# An antibody against a DUF3990 protein, mutation by mutation

Let's begin with the surface our antibody covers on its target, a DUF3990 domain-containing protein. An acidic loop, a short strand bearing a tryptophan and a stretch of helix together offer charges, aromatic rings and exposed backbone. All the structures and binding effects we discuss are computed; none is measured.

Here is the target: MKLYHGSPQNLKVLKPKLAKGETDFENKKAIFLTDNFNQAALYALGKSLKGKTDFALPPEKLMIVGDYEPAKEGYVYEVDVEAKKGDNYQYAYFSPIRIFKKILIKYEDYLDKIIWVRTKEELFKLCLKKRNLITIKPK

And here is the starting antibody Fv: VH: EVQLVESGGGLVQPGGSLRLSCAASEFKLRGYFMSWVRQAPGKGLEWVSVINPNGNTDYADSVKGRFTISRDNSKNTLYLQMNSLRAEDTGVYYCARRRSGSFAYWGQGTLVTVSS VL: DIQMTQSPSSLSASVGDRVTITCQASQDIKNKLNWYQQKPGKAPKLLIFDATSLKTGVPSRFSASGSGTDFTFTISSLQPEDIATYYCHQDDSSSHTFGQGTRLEIK

Numbering runs sequentially along each chain. Antibody residues are labelled heavy-chain or light-chain; the rest belong to the target. We compare each design with the reference, the best so far, which is initially the starting antibody.

## 1. Heavy-chain position 97

We assess heavy-chain R to K at position 97; the antibody is predicted to perform like the reference. This arginine, at the base of CDR-H3, sits near another positive charge, target K72. Lysine makes no lasting contact, while new ones appear elsewhere, including a salt bridge from heavy-chain D58 to target R118. That sounds helpful, yet brings no clear benefit, so arginine stays.

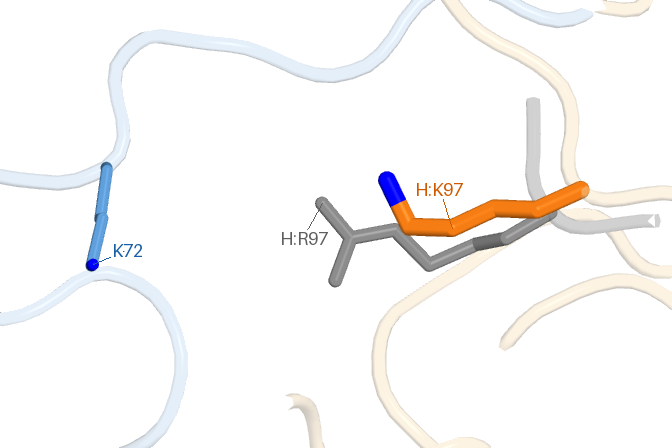
Heavy-chain R to K at position 97 near target K72, with the old side chain gray, the new one orange and target residues blue. Throughout, dashed lines are the polar contacts of just the one model drawn; the text follows the consensus of the predictions, so the two can differ.

## 2. Heavy-chain position 105

Now a change in CDR-H3: heavy-chain Y to L at position 105. Predicted binding is essentially unchanged. Neither residue steadily touches the target. Light-chain H96 gains a hydrogen bond to target D67, perhaps offsetting packing lost against E69 and E108. We keep tyrosine.

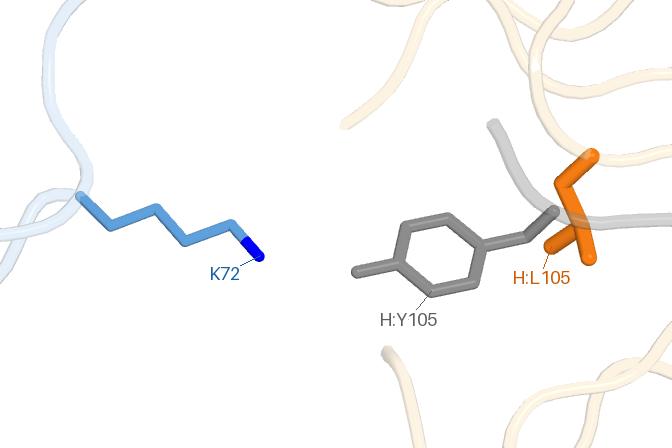
Heavy-chain Y to L at position 105, with target K72.

## 3. Heavy-chain position 98

With heavy-chain R to M at position 98, modelled binding weakens. This CDR-H3 arginine lies against target D67 and forms a salt bridge with it. Methionine is long but neutral, and only grazes D67 and E69. The missing charge probably explains the loss, and arginine stays.

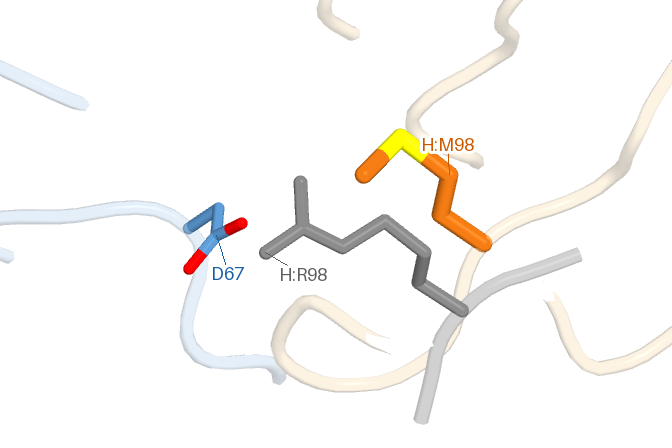
Heavy-chain R to M at position 98, with target D67.

## 4. Heavy-chain position 98

Against the reference, the predicted outcome for heavy-chain R to G at position 98 is a loss. With no side chain, glycine gives up both the packing and the salt bridge at target D67, and scarcely reaches E69. Again we keep arginine.

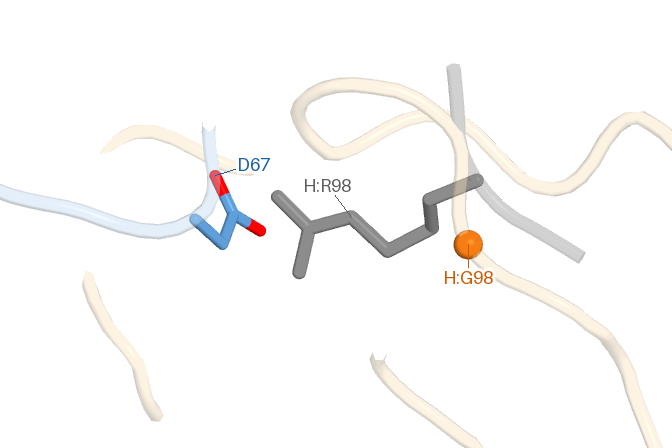
Heavy-chain R to G at position 98, with target D67.

## 5. Heavy-chain position 56

For heavy-chain N to P at position 56, we compute weaker binding. The asparagine only brushes target W116, yet with proline the antibody cannot be placed reliably. Proline restricts the backbone and may distort CDR-H2, so we leave it behind.

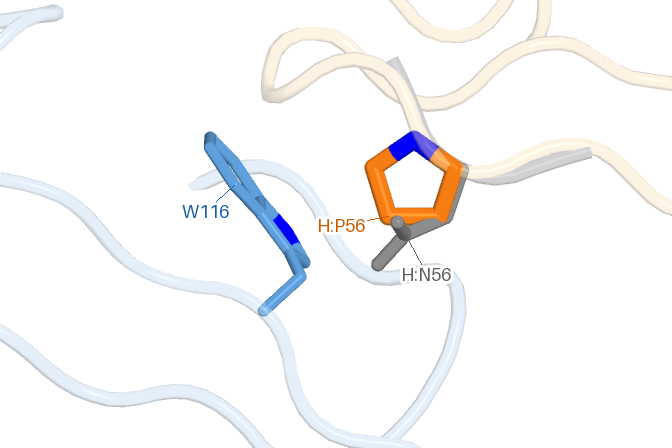
Heavy-chain N to P at position 56, laid onto the earlier design's pose, with target W116.

## 6. Heavy-chain position 33

We assess heavy-chain F to V at position 33; the antibody is predicted to fall far below the reference. This CDR-H1 ring rests against target D67 and W116, spanning loop and strand. Valine yields no dependable binding pose, plausibly because a small, branched side chain cannot replace that broad surface. Phenylalanine stays.

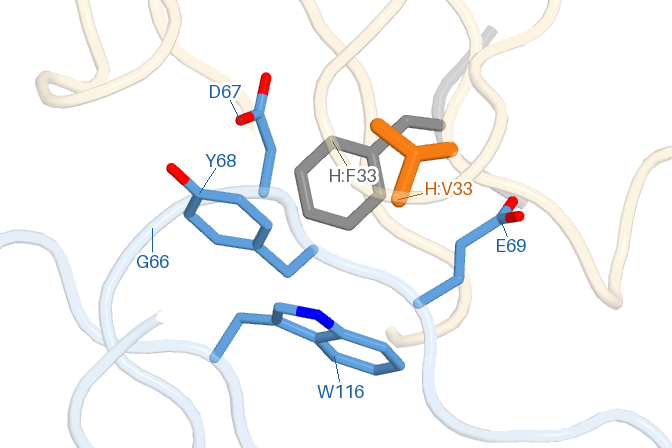
Heavy-chain F to V at position 33, with target G66 through E69 and W116.

## 7. Light-chain position 91

We move to CDR-L3: light-chain D to Y at position 91. The computed outcome is no real change. Aspartate has no steady partner on the target, and tyrosine merely skims Y68, apparently too lightly to matter. The reference stands.

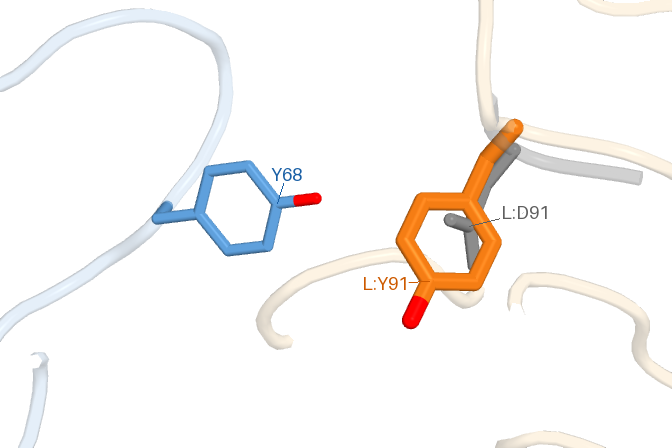
Light-chain D to Y at position 91, with target Y68.

## 8. Heavy-chain position 54

With heavy-chain N to F at position 54, predicted binding weakens sharply. This CDR-H2 asparagine hydrogen-bonds to the backbone of target I114 and W116. Phenylalanine's bulkier side chain cannot make those bonds, which may be why no reliable pose emerges. We keep asparagine.

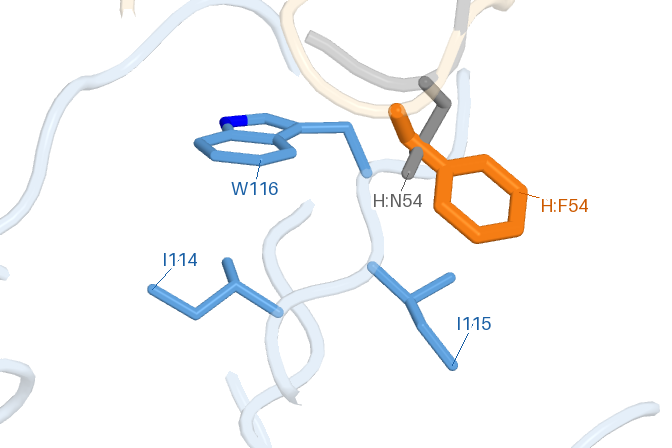
Heavy-chain N to F at position 54, with target I114, I115 and W116.

## 9. Light-chain position 91

Against the reference, the predicted outcome for light-chain D to H at position 91 is a gain. Where aspartate has no lasting contact, histidine lightly touches target D67 and Y68. Removing a negative charge near an acidic loop might help, but tyrosine does that too, without benefit. The contacts leave the difference unexplained. This design becomes the reference.

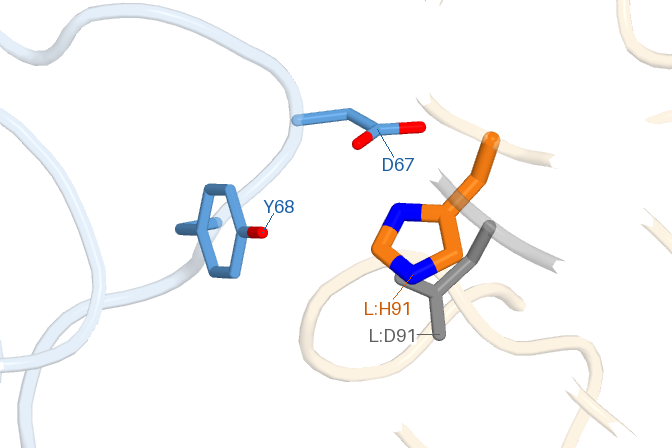
Light-chain D to H at position 91, with target D67 and Y68.

## 10. Heavy-chain position 98

For heavy-chain R to K at position 98, we compute essentially unaltered binding. Lysine preserves both the packing and the salt bridge with target D67. Set beside methionine and glycine, this suggests that a positive charge within reach of the aspartate is what counts. The reference keeps arginine.

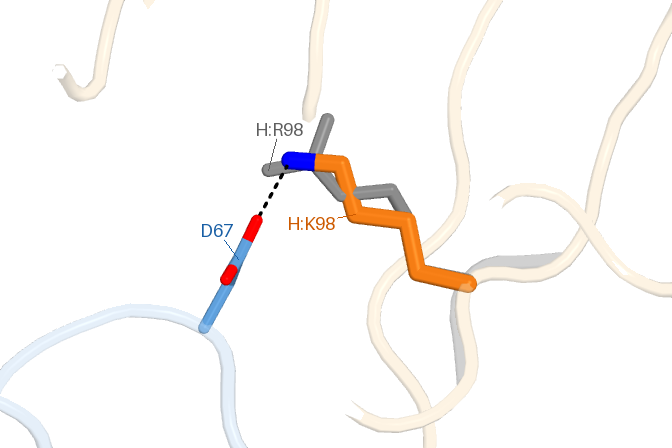
Heavy-chain R to K at position 98, with target D67.

## 11. Light-chain position 32

We assess light-chain K to Y at position 32; the antibody is expected to underperform the reference. The CDR-L1 lysine hydrogen-bonds to target Y68, whereas tyrosine makes only glancing contact with Y68 and K139. Its rigid ring probably cannot place a donor where flexible lysine can. Lysine stays.

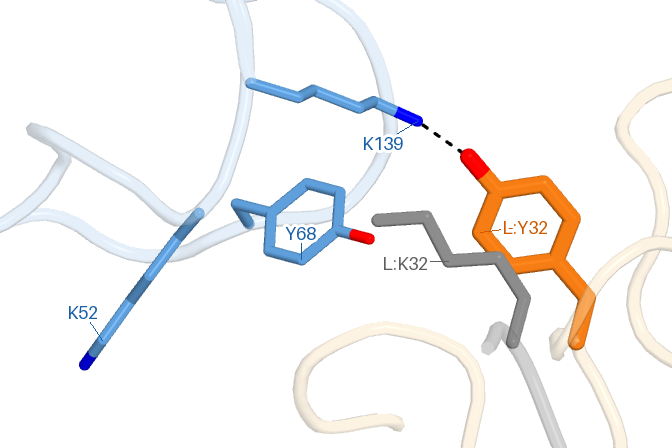
Light-chain K to Y at position 32, with target K52, Y68 and K139.

## 12. Heavy-chain position 56

Back in CDR-H2, the mutation is heavy-chain N to D at position 56. Predicted binding is about the same. Asparagine has no steady contact in this reference; aspartate grazes target W116, while heavy-chain N54 loses its hydrogen bond to I114. We keep asparagine, though this tolerance suggests that proline's problem is backbone shape.

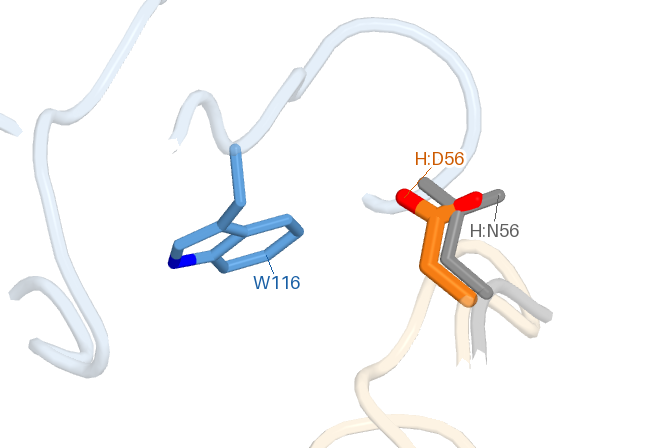
Heavy-chain N to D at position 56, with target W116.

## 13. Light-chain position 96

With light-chain H to Y at position 96, modelled binding holds steady. In this comparison, either CDR-L3 ring only just reaches target D67, so the larger one seems to add little. Histidine stays.

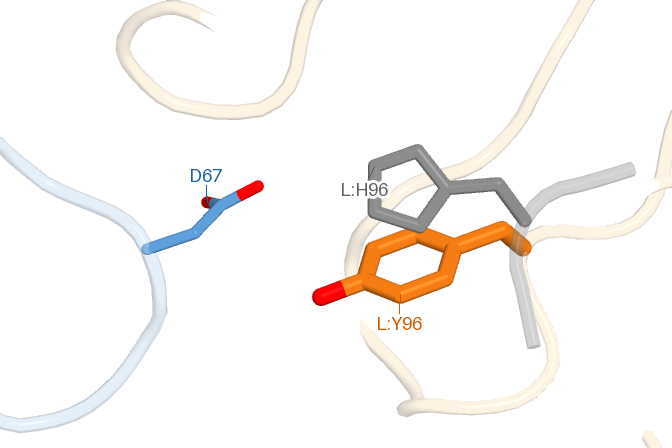
Light-chain H to Y at position 96, with target D67.

## 14. Heavy-chain position 31

Compared with the reference, heavy-chain G to L at position 31 brings a predicted gain. This CDR-H1 glycine hydrogen-bonds through its backbone to target Y107. Leucine keeps that bond and lays a side chain against Y107 and E108, likely helping by covering more of the helix.

Nearby, heavy-chain K28 trades packing for a salt bridge with target E108, while heavy-chain P53 and N54 settle against target L111 and W116, respectively. We carry leucine forward in the new reference.

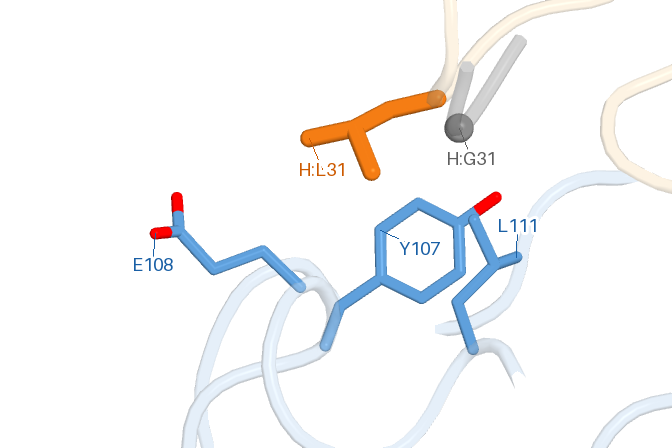
Heavy-chain G to L at position 31, with target Y107, E108 and L111.

## 15. Heavy-chain position 33

For heavy-chain F to S at position 33, we compute far weaker binding. Small, polar serine replaces the ring lying against target D67 and W116, and no trustworthy pose emerges. As with valine, lost packing is a likely cause. The reference stands.

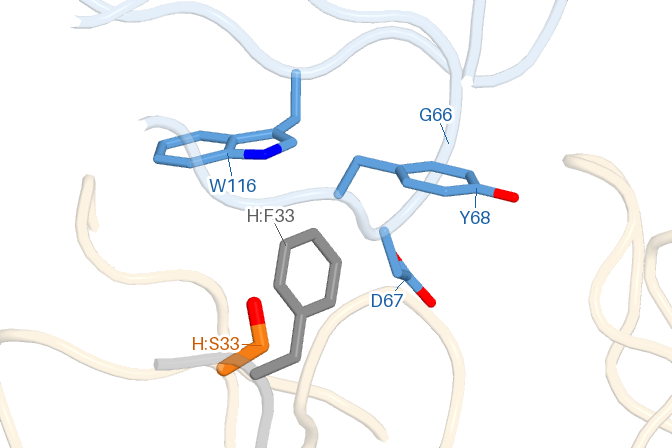
Heavy-chain F to S at position 33, with target G66, D67, Y68 and W116.

## 16. Heavy-chain position 33

We assess heavy-chain F to L at position 33; the antibody is predicted to trail the reference by a wide margin. Leucine still contacts target D67 and W116, and adds E69. Other contacts appear too, although heavy-chain N54 loses its hydrogen bond to the W116 backbone. The contacts alone hardly explain so large a drop. Taken with valine and serine, it suggests a need for the flat aromatic ring, which we keep.

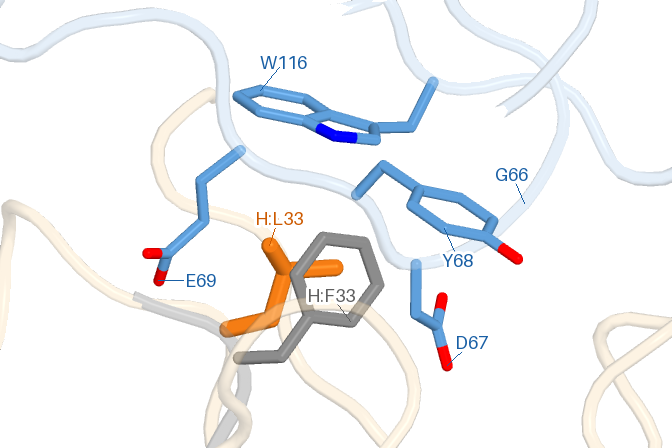
Heavy-chain F to L at position 33, with target G66 through E69 and W116.

## What this target wants

The best design carries light-chain D to H at position 91 and heavy-chain G to L at position 31. It is predicted to bind far better than the starting antibody, with moderate confidence in the modelled interface.

Here is its sequence: VH: EVQLVESGGGLVQPGGSLRLSCAASEFKLRLYFMSWVRQAPGKGLEWVSVINPNGNTDYADSVKGRFTISRDNSKNTLYLQMNSLRAEDTGVYYCARRRSGSFAYWGQGTLVTVSS VL: DIQMTQSPSSLSASVGDRVTITCQASQDIKNKLNWYQQKPGKAPKLLIFDATSLKTGVPSRFSASGSGTDFTFTISSLQPEDIATYYCHQHDSSSHTFGQGTRLEIK

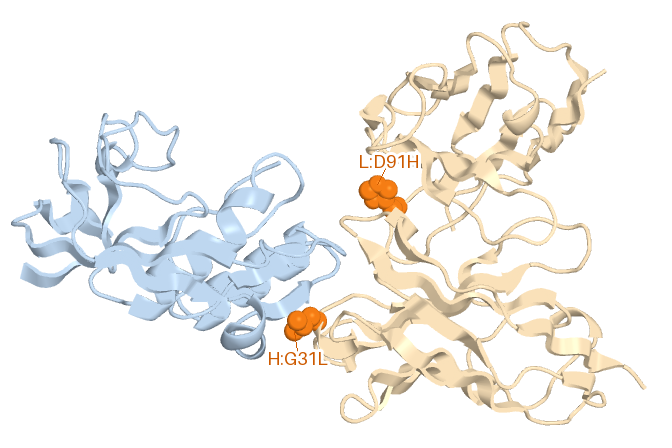
The whole final complex, with the target pale blue, the antibody pale orange and side chains that differ from the start as orange spheres.

So what should we take away? Between the target's loop and strand, the predictions favor phenylalanine at heavy-chain 33. Along the strand backbone, they favor a compact hydrogen-bonding side chain, asparagine, at heavy-chain 54. At the loop, they favor arginine or lysine at heavy-chain 98 for target D67, lysine at light-chain 32 for target Y68 and, for less clear reasons, histidine at light-chain 91. Over the helix, they prefer leucine's nonpolar bulk to glycine at heavy-chain 31.

The same predictions argue against smaller, nonaromatic residues at heavy-chain 33, a bulky ring at heavy-chain 54 or light-chain 32, proline at heavy-chain 56, and giving up the positive charge at heavy-chain 98.